User: Which surface of SpoVG, a putative septation protein from onion yellows phytoplasma, does this antibody Fv cover?

Target: MKVTDVKIRKINGESRLRGVSSITFENQFVVNDIRIIEGERGIFIAMPSRKTSKGNFRDIAHPINSETRQLIENCIKTKYQDLLDNPPQEEDFSQNSEN

Starting design: VH: EVQLVQSGAEVKKPGESLKISCKGSGYTSPYYFIGWVRQMPGKGLEWMGDIFPYRDQPTYSEKFKVQVTISADKSISTAYLQWSSLKASDTAMYYCARRDEPIDDDSVQGFAYWGQGTLVTVSS VL: DIVMTQTPLSLSVTPGQPASISCRSSQSLLSKFKTNLLHWYLQKPGQSPQLLIYKASNRASGVPDRFSGSGSGTDFTLKISRVEAEDVGVYYCSQSVQPPYTFGQGTKVEIK

Predicted complex (target, then binder):
């Protein structure tokens, strides 16, 4: 199973949430709302989840084996690090100089 | 419902090896640490180390770093604490406990779930 | 290592009376996310520890409202507004700021 695209929206702020990602497999299937979180011991990647009525979190899309989990994590972390090292140019996004 | 079930009590002699287990169930998220906590007879609680099974990465208290090995088999949701050569001073109750990664402001970040404990007795 | 110091180490309380336990840390427990990473556990006789209060002031699920936690930085307090027979045991504070995750010495609470 091949990762064919990774998109990340960085989130600046004081929270643990550092970004929101989507990942596309085989140019055919996308998983949205993957969270990039500053964990206790480094960045970790949380799959999209729903909060249950009891307050627990349940992943709604997730890998079922270690190899796939590592594949997803590596692809997103690599892209995230690349964005940190090479920030996107503002010309590709609307500049929010308005107040 | 999250539960942590530990392996049964052990009676050992100095120099013997031992591997005790902590099996979790009811998990809805892989984003947690399993920690090991020692309680010597009549004493308080000591954190020995933990493992983040998502990354298979243990962390140790310096006091215990060369004395024990912490590992996990996430295919069966089980963490392990292991000695290659037990000493009489290893006689204690050993708890496993779960702490979650802080994925939002509601994250507990304390040890919310505890195993029942495994009593290890090491005597000649 | 962050040293956690509890006072008193032993407390004998008449049922229905209040109790208070102090926990002091050698370093601030306030995280960069503005949360105090200080937790309280109760170990009842013959039982595993159980989480009582997390992040200084939040009661864990199923914990009665007679238990409350307060404090920030290095100075924290656990209060029991009216001690009941089921509250006997050893109370521990603990920090989750950095490994090793240290515990206080424990405060033994008894009914007299």
């Amino acid at each position: 199973m091949k990762v064919t695209d990774v998109k990340i929206r960085k989130i600046n702020g004081e929270s643990r949430l550092r970004g929101v990602s989507s990942i596309t497999f085989e140019n055919q299937f996308v998983v949205n709302d993957i969270r990039i979180i500053e964990g206790e011991r480094g960045i970790f990647i949380a799959m999209p989840s729903r909060k249950t009525s009891k307050g627990n979190f349940r992943d709604i899309a997730h890998p079922i084996n270690s190899e796939t989990r590592q594949l997803i994590e590596n692809c997103i972390k690599t892209k995230y690090q690349d964005l940190l090292d090479n920030p996107p140019q503002e010309e590709d996004f609307s500049q929010n100089s308005e107040n | 419902e999250v539960q942590l079930v530990q392996s049964g009590a052990e009676v050992k002699k100095p120099g013997e090896s031992l591997k005790i287990s902590c099996k979790g169930s009811g998990y809805t998220s892989p984003y947690y640490f399993i920690g090991w906590v020692r309680q010597m007879p009549g004493k308080g609680l000591e954190w020995m180390g933990d493992i983040f099974p998502y990354r298979d990465q243990p962390t140790y208290s310096e006091k215990f770093k060369v004395q024990v090995t912490i590992s996990a088999d996430k295919s069966i949701s089980t963490a392990y604490l292991q000695w290659s050569s037990l000493k009489a001073s290893d006689t204690a109750m050993y708890y496993c406990a779960r702490r979650d990664e802080p994925i939002d402001d509601d994250s507990v970040q304390g040890f919310a779930y505890w195993g029942q404990g495994t009593l290890v007795t090491v005597s000649s | 290592d962050i040293v956690m110091t509890q006072t008193p180490l032993s407390l004998s309380v008449t049922p229905g009376q209040p109790a208070s336990i102090s926990c002091r840390s050698s370093q601030s427990l306030l995280s960069k996310f503005k949360t105090n990473l200080l937790h309280w556990y109760l170990q009842k006789p013959g039982q595993s520890p159980q989480l009582l209060i997390y992040k200084a002031s939040n009661r864990a699920s199923g914990v009665p409202d007679r238990f409350s936690g307060s404090g920030s930085g290095t100075d924290f307090t656990l209060k029991i507004s009216r001690v009941e027979a089921e509250d006997v045991g050893v109370y521990y504070c603990s920090q989750s700021v950095q490994p090793p995750y240290t515990f206080g010495q424990g405060t033994k609470v008894e009914i007299k």

Expert: It lies across several strands, their neighbouring loops and part of a helix, where charged side chains mingle with hydrophobic ones. All structures and outcomes here are computed rather than measured, with each mutation's effect inferred from a predicted interface. Numbering is sequential along each chain.

User: What does VH F33Y do?

Expert: VH Phe33, in CDR-H1, rests against target Glu40 and Arg41. Adding a hydroxyl is predicted to be harmless but no gain, so the starting design remains the current lead. Tyrosine keeps the Arg41 contact, which may be enough here.

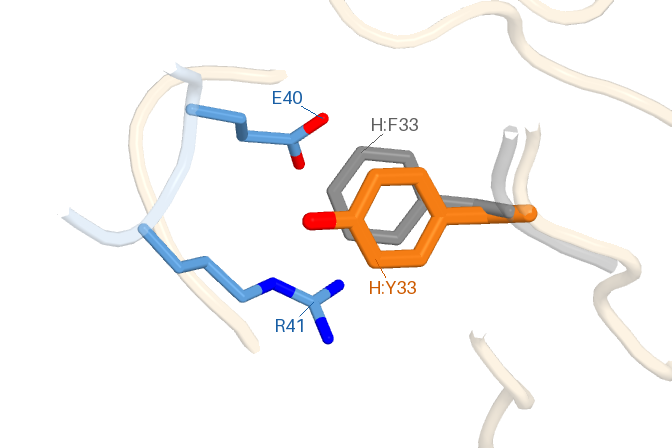
VH F33Y is shown beside target Glu40 and Arg41, with the old side chain gray, the new one orange and target residues blue. These views use one predicted model apiece and draw its polar contacts as dashes; only those that persist from model to model count as bonds in the text.

User: And VL K32R?

Expert: VL Lys32, in CDR-L1, forms a salt bridge with target Glu38, close to the target's positive Arg18. The swap is predicted to be neutral and is not kept. Arginine has the same two neighbours, so the balance of charge probably holds.

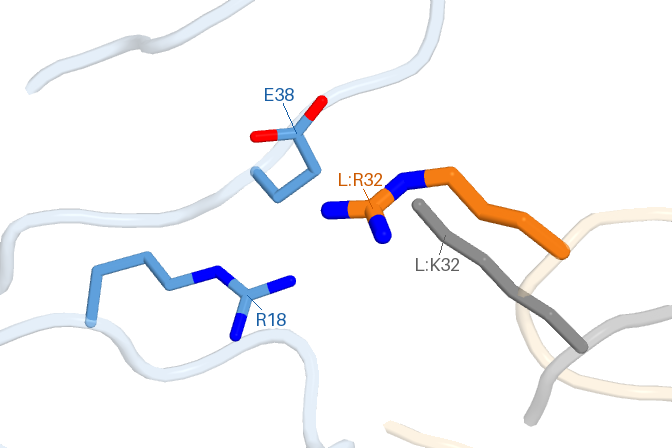
VL K32R appears with target Arg18 and Glu38.

User: How about VL P99W?

Expert: VL Pro99, in CDR-L3, only grazes target Arg41. This step is predicted to be harmless, leaving the current lead unchanged. Tryptophan lies against Arg41, but VL Tyr101 loses its hydrogen bond and packing there, suggesting one contact is traded for another.

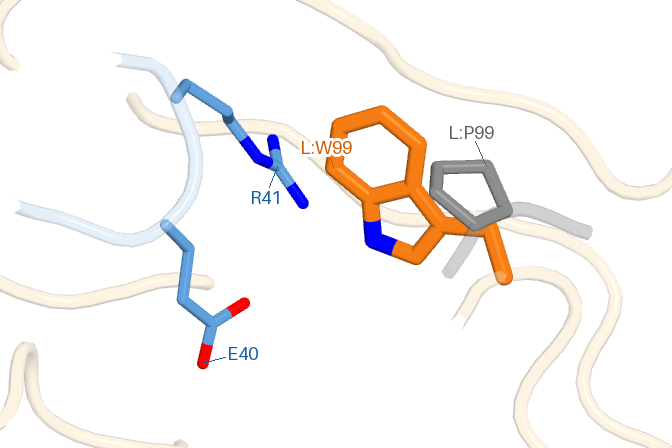
VL P99W is drawn with target Glu40 and Arg41.

User: What happens with VH D106Y?

Expert: VH Asp106, in CDR-H3, pairs with target Lys51. Replacing it is predicted to make little difference, and aspartate stays. Tyrosine finds no lasting partner, so this salt bridge seems dispensable.

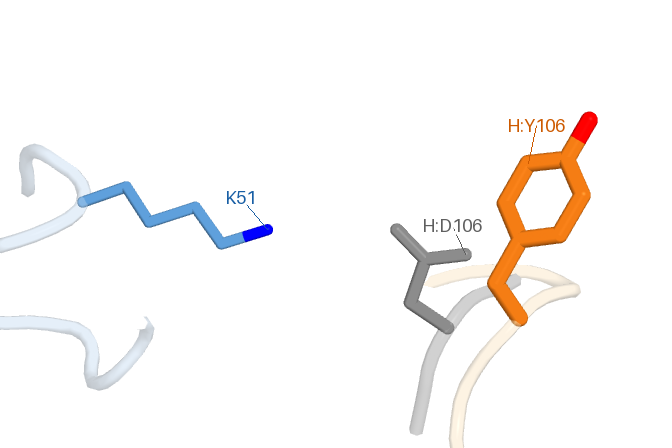
VH D106Y is shown with target Lys51.

User: And VH P102E, in the same loop?

Expert: VH Pro102 sits against target Arg16. Glutamate is predicted to be harmless, though it is not adopted. It keeps that contact and adds a salt bridge to Arg16. Losses elsewhere, including VH Ile103 against target Phe57, may cancel the benefit.

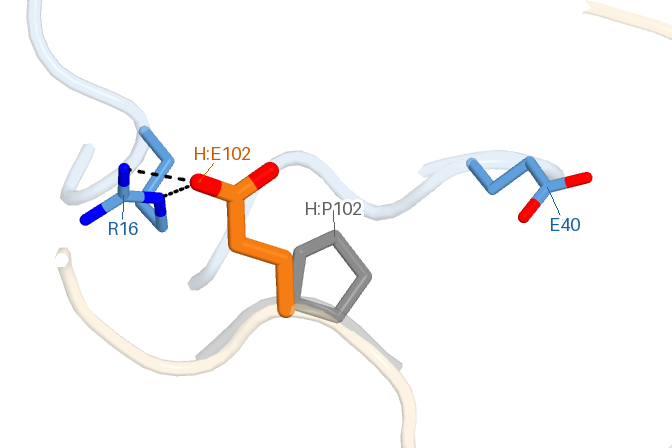
VH P102E appears beside target Arg16 and Glu40.

User: What about VL S96R?

Expert: VL Ser96, in CDR-L3, just brushes target Glu40. The mutation is predicted to be harmful and is dropped. Arginine forms a salt bridge with Glu40, but the one between VH Asp50 and target Arg41 disappears. A long cation probably disturbs the existing charge network.

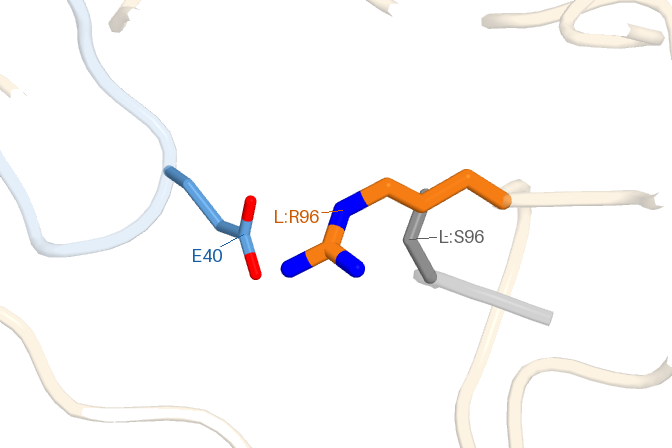
VL S96R is drawn with target Glu40.

User: How does VH R55N fare?

Expert: VH Arg55, in CDR-H2, pairs with Glu73 on the target's helix but also lies near target Lys77. This change is predicted to be helpful, and it becomes the current lead. Asparagine makes no persistent contact, while VH Thr28 now meets target Arg58. Relief of repulsion from Lys77 may outweigh the lost salt bridge.

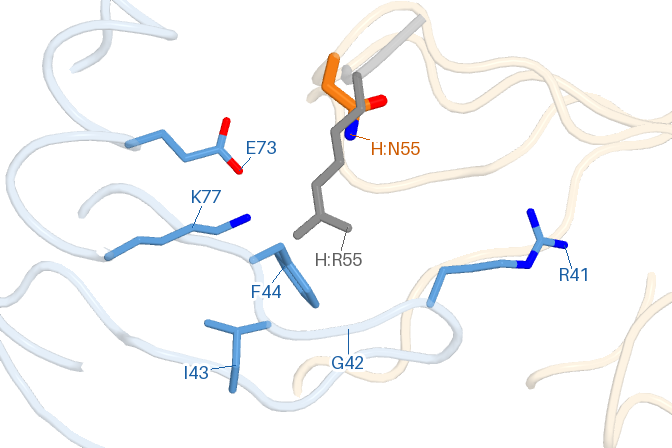
VH R55N is shown among target residues including Phe44, Glu73 and Lys77.

User: What of its neighbour, with VH Y54F?

Expert: In the current lead, VH Tyr54 leans on target Arg69 and Glu73, and hydrogen bonds to Glu73 and the Ile45 backbone. Removing its hydroxyl is predicted to be harmful, so tyrosine stays. Phenylalanine still touches Arg69 and gains a backbone hydrogen bond there, but both earlier bonds vanish. The ring may suit this polar spot poorly without its hydroxyl.

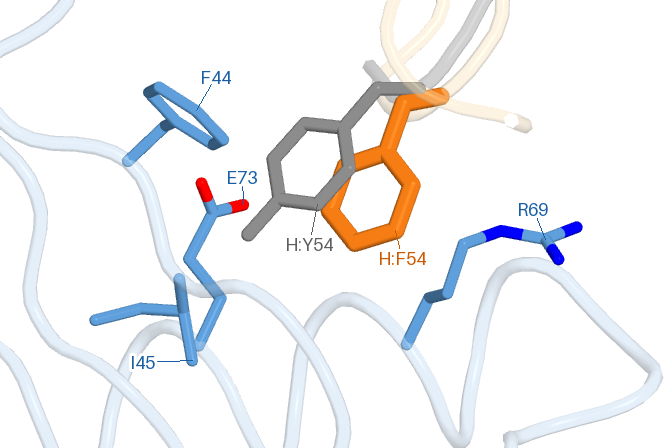
VH Y54F appears with target Phe44, Ile45, Arg69 and Glu73.

User: And VH F33H?

Expert: VH Phe33 still contacts target Glu40 and Arg41. Histidine is predicted to be harmful and is discarded. It scarcely reaches either residue. Since tyrosine is tolerated, the position seems to prefer a larger aromatic ring that can lie along Arg41.

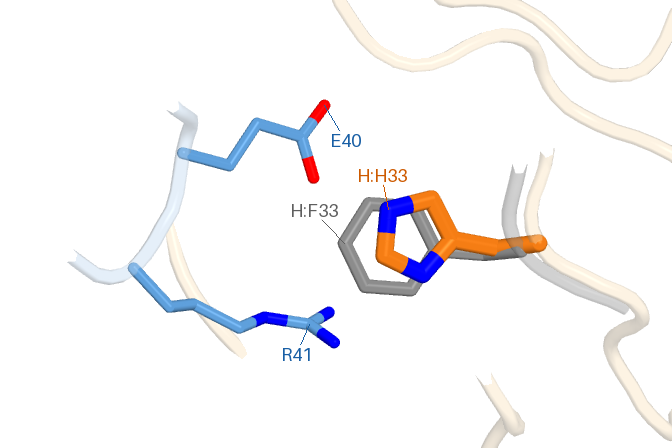
VH F33H is drawn beside target Glu40 and Arg41.

User: What does VH E101L do?

Expert: VH Glu101, in CDR-H3, touches target Gly39 and Phe44 and hydrogen bonds to the backbone of Glu40, near that residue's negative charge. The step is predicted to be neutral, and the current lead stands. Leucine retains only the Phe44 contact, perhaps because it is nonpolar; shedding the repulsion may offset losing the bond.

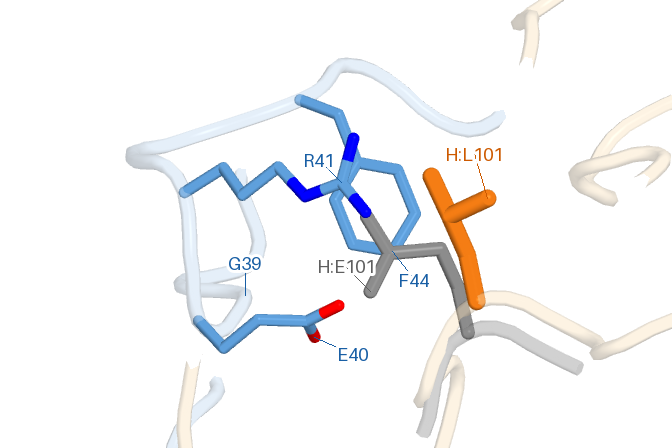
VH E101L is shown with target Gly39, Glu40, Arg41 and Phe44.

User: How about VH P102A?

Expert: VH Pro102 rests on target Arg16, as before. Alanine is predicted to be helpful and joins VH R55N in the current lead. It preserves that contact, and VH Ser29 gains a hydrogen bond to target Asp59. Local contacts do not explain the gain. Glutamate brings none on the starting design, so small size may matter more than simply removing proline.

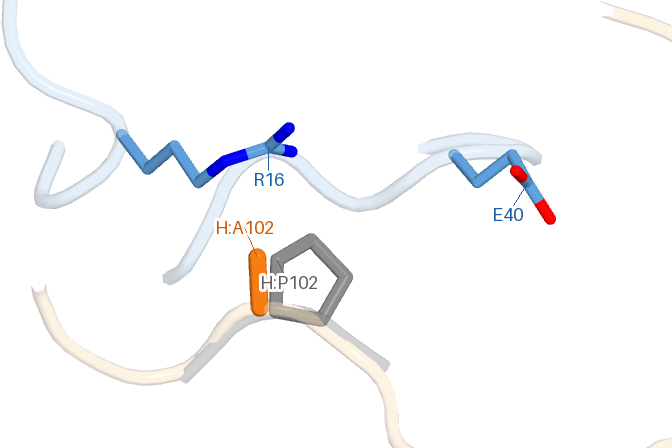
VH P102A appears with target Arg16 and Glu40.

User: And VH R99K?

Expert: VH Arg99, in CDR-H3, forms a salt bridge with target Glu40, near the like-charged Arg41. The substitution is predicted to be harmful, so arginine remains. Lysine keeps the bridge, but VH Phe33 leaves Glu40 and VH Ser29 loses its hydrogen bonds to target Phe57 and Asp59. Arginine's shape may help seat the surrounding loops.

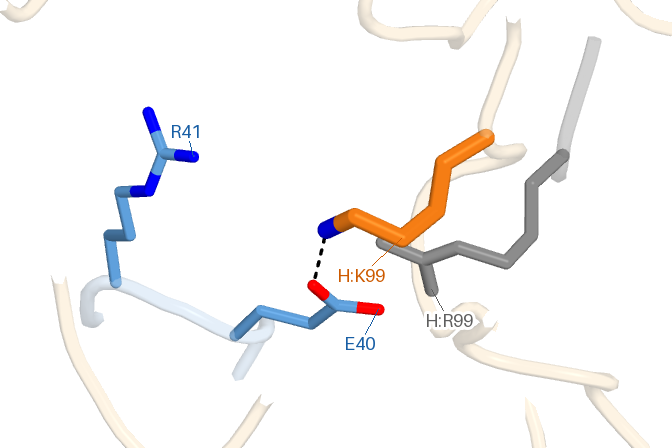
VH R99K is drawn with target Glu40 and Arg41.

User: What happens with VH Y54L?

Expert: VH Tyr54 now lies against target Phe44, Ile45 and Glu73, hydrogen bonding to Glu73 and the Ile45 backbone. Leucine is predicted to be harmless, without displacing the current lead. It contacts target Arg69 instead, while VH Tyr27 picks up target Thr52, Asn56 and Arg58. Those contacts may compensate, so lost hydrogen bonds alone cannot explain the phenylalanine result.

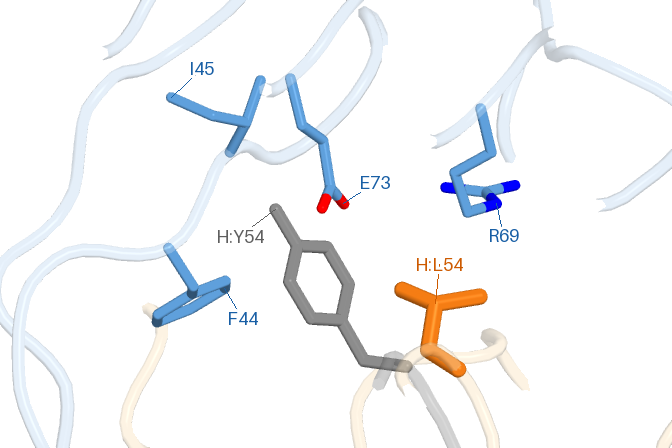
VH Y54L is shown beside target Phe44, Ile45, Arg69 and Glu73.

User: What about VH F33Y, VH P53V, VH S107V and VL S96N together?

Expert: VH Phe33 contacts target Glu40 and Arg41, and VL Ser96 skims Glu40. Neither VH Pro53 in CDR-H2 nor VH Ser107 in CDR-H3 has a stable target partner. The combination is predicted to be very helpful, and all four mutations enter the current lead.

VH Tyr33 rests on Arg41, VH Val107 grazes target Phe57, and VH Val53 and VL Asn96 make no consistent contact. VL Tyr101 gains packing against Glu40. These modest changes do not explain so large a gain. The loops may settle better, but no single mutation can take credit, and VH F33Y alone is neutral on the starting design.

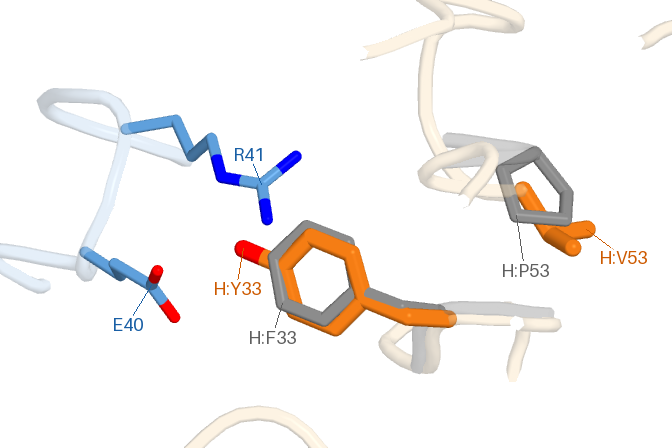
VH F33Y and VH P53V appear with target Glu40 and Arg41.

User: Which design is best overall?

Expert: That one, whose predicted interface is confident and far better than the start. It carries VH F33Y, P53V, R55N, P102A and S107V, plus VL S96N.

Final design: VH: EVQLVQSGAEVKKPGESLKISCKGSGYTSPYYYIGWVRQMPGKGLEWMGDIFVYNDQPTYSEKFKVQVTISADKSISTAYLQWSSLKASDTAMYYCARRDEAIDDDVVQGFAYWGQGTLVTVSS VL: DIVMTQTPLSLSVTPGQPASISCRSSQSLLSKFKTNLLHWYLQKPGQSPQLLIYKASNRASGVPDRFSGSGSGTDFTLKISRVEAEDVGVYYCSQNVQPPYTFGQGTKVEIK

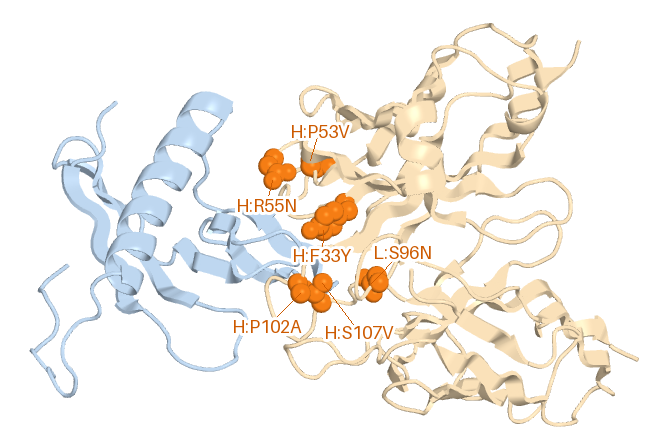
The whole final complex shows the target in pale blue and the binder in pale orange, with side chains that differ from the start as orange spheres.

User: So what does this target want from a binder?

Expert: The predictions favor a charged and aromatic cradle for target Glu40 and Arg41: arginine at VH 99 and phenylalanine or tyrosine at VH 33, supported in the model by VH Asp50, VH Thr59 and VL Tyr101. VH Tyr31, Tyr54 and Ile103 cover target Phe44, while VH Ser29 and Tyr31 hydrogen bond to target Asp59. Acidic CDR-H3 residues meet target Arg16 and Lys51, and VL Lys32 and Phe33 engage target Glu38. Many of these positions are never varied, so their roles rest on modelled contacts alone.

The predictions also favor small alanine at VH 102, neutral asparagine at VH 55 and the four combined mutations as a set. They disfavor histidine at VH 33, phenylalanine at VH 54, lysine at VH 99 and arginine at VL 96, and suggest that an added salt bridge is worth little here if it costs existing contacts.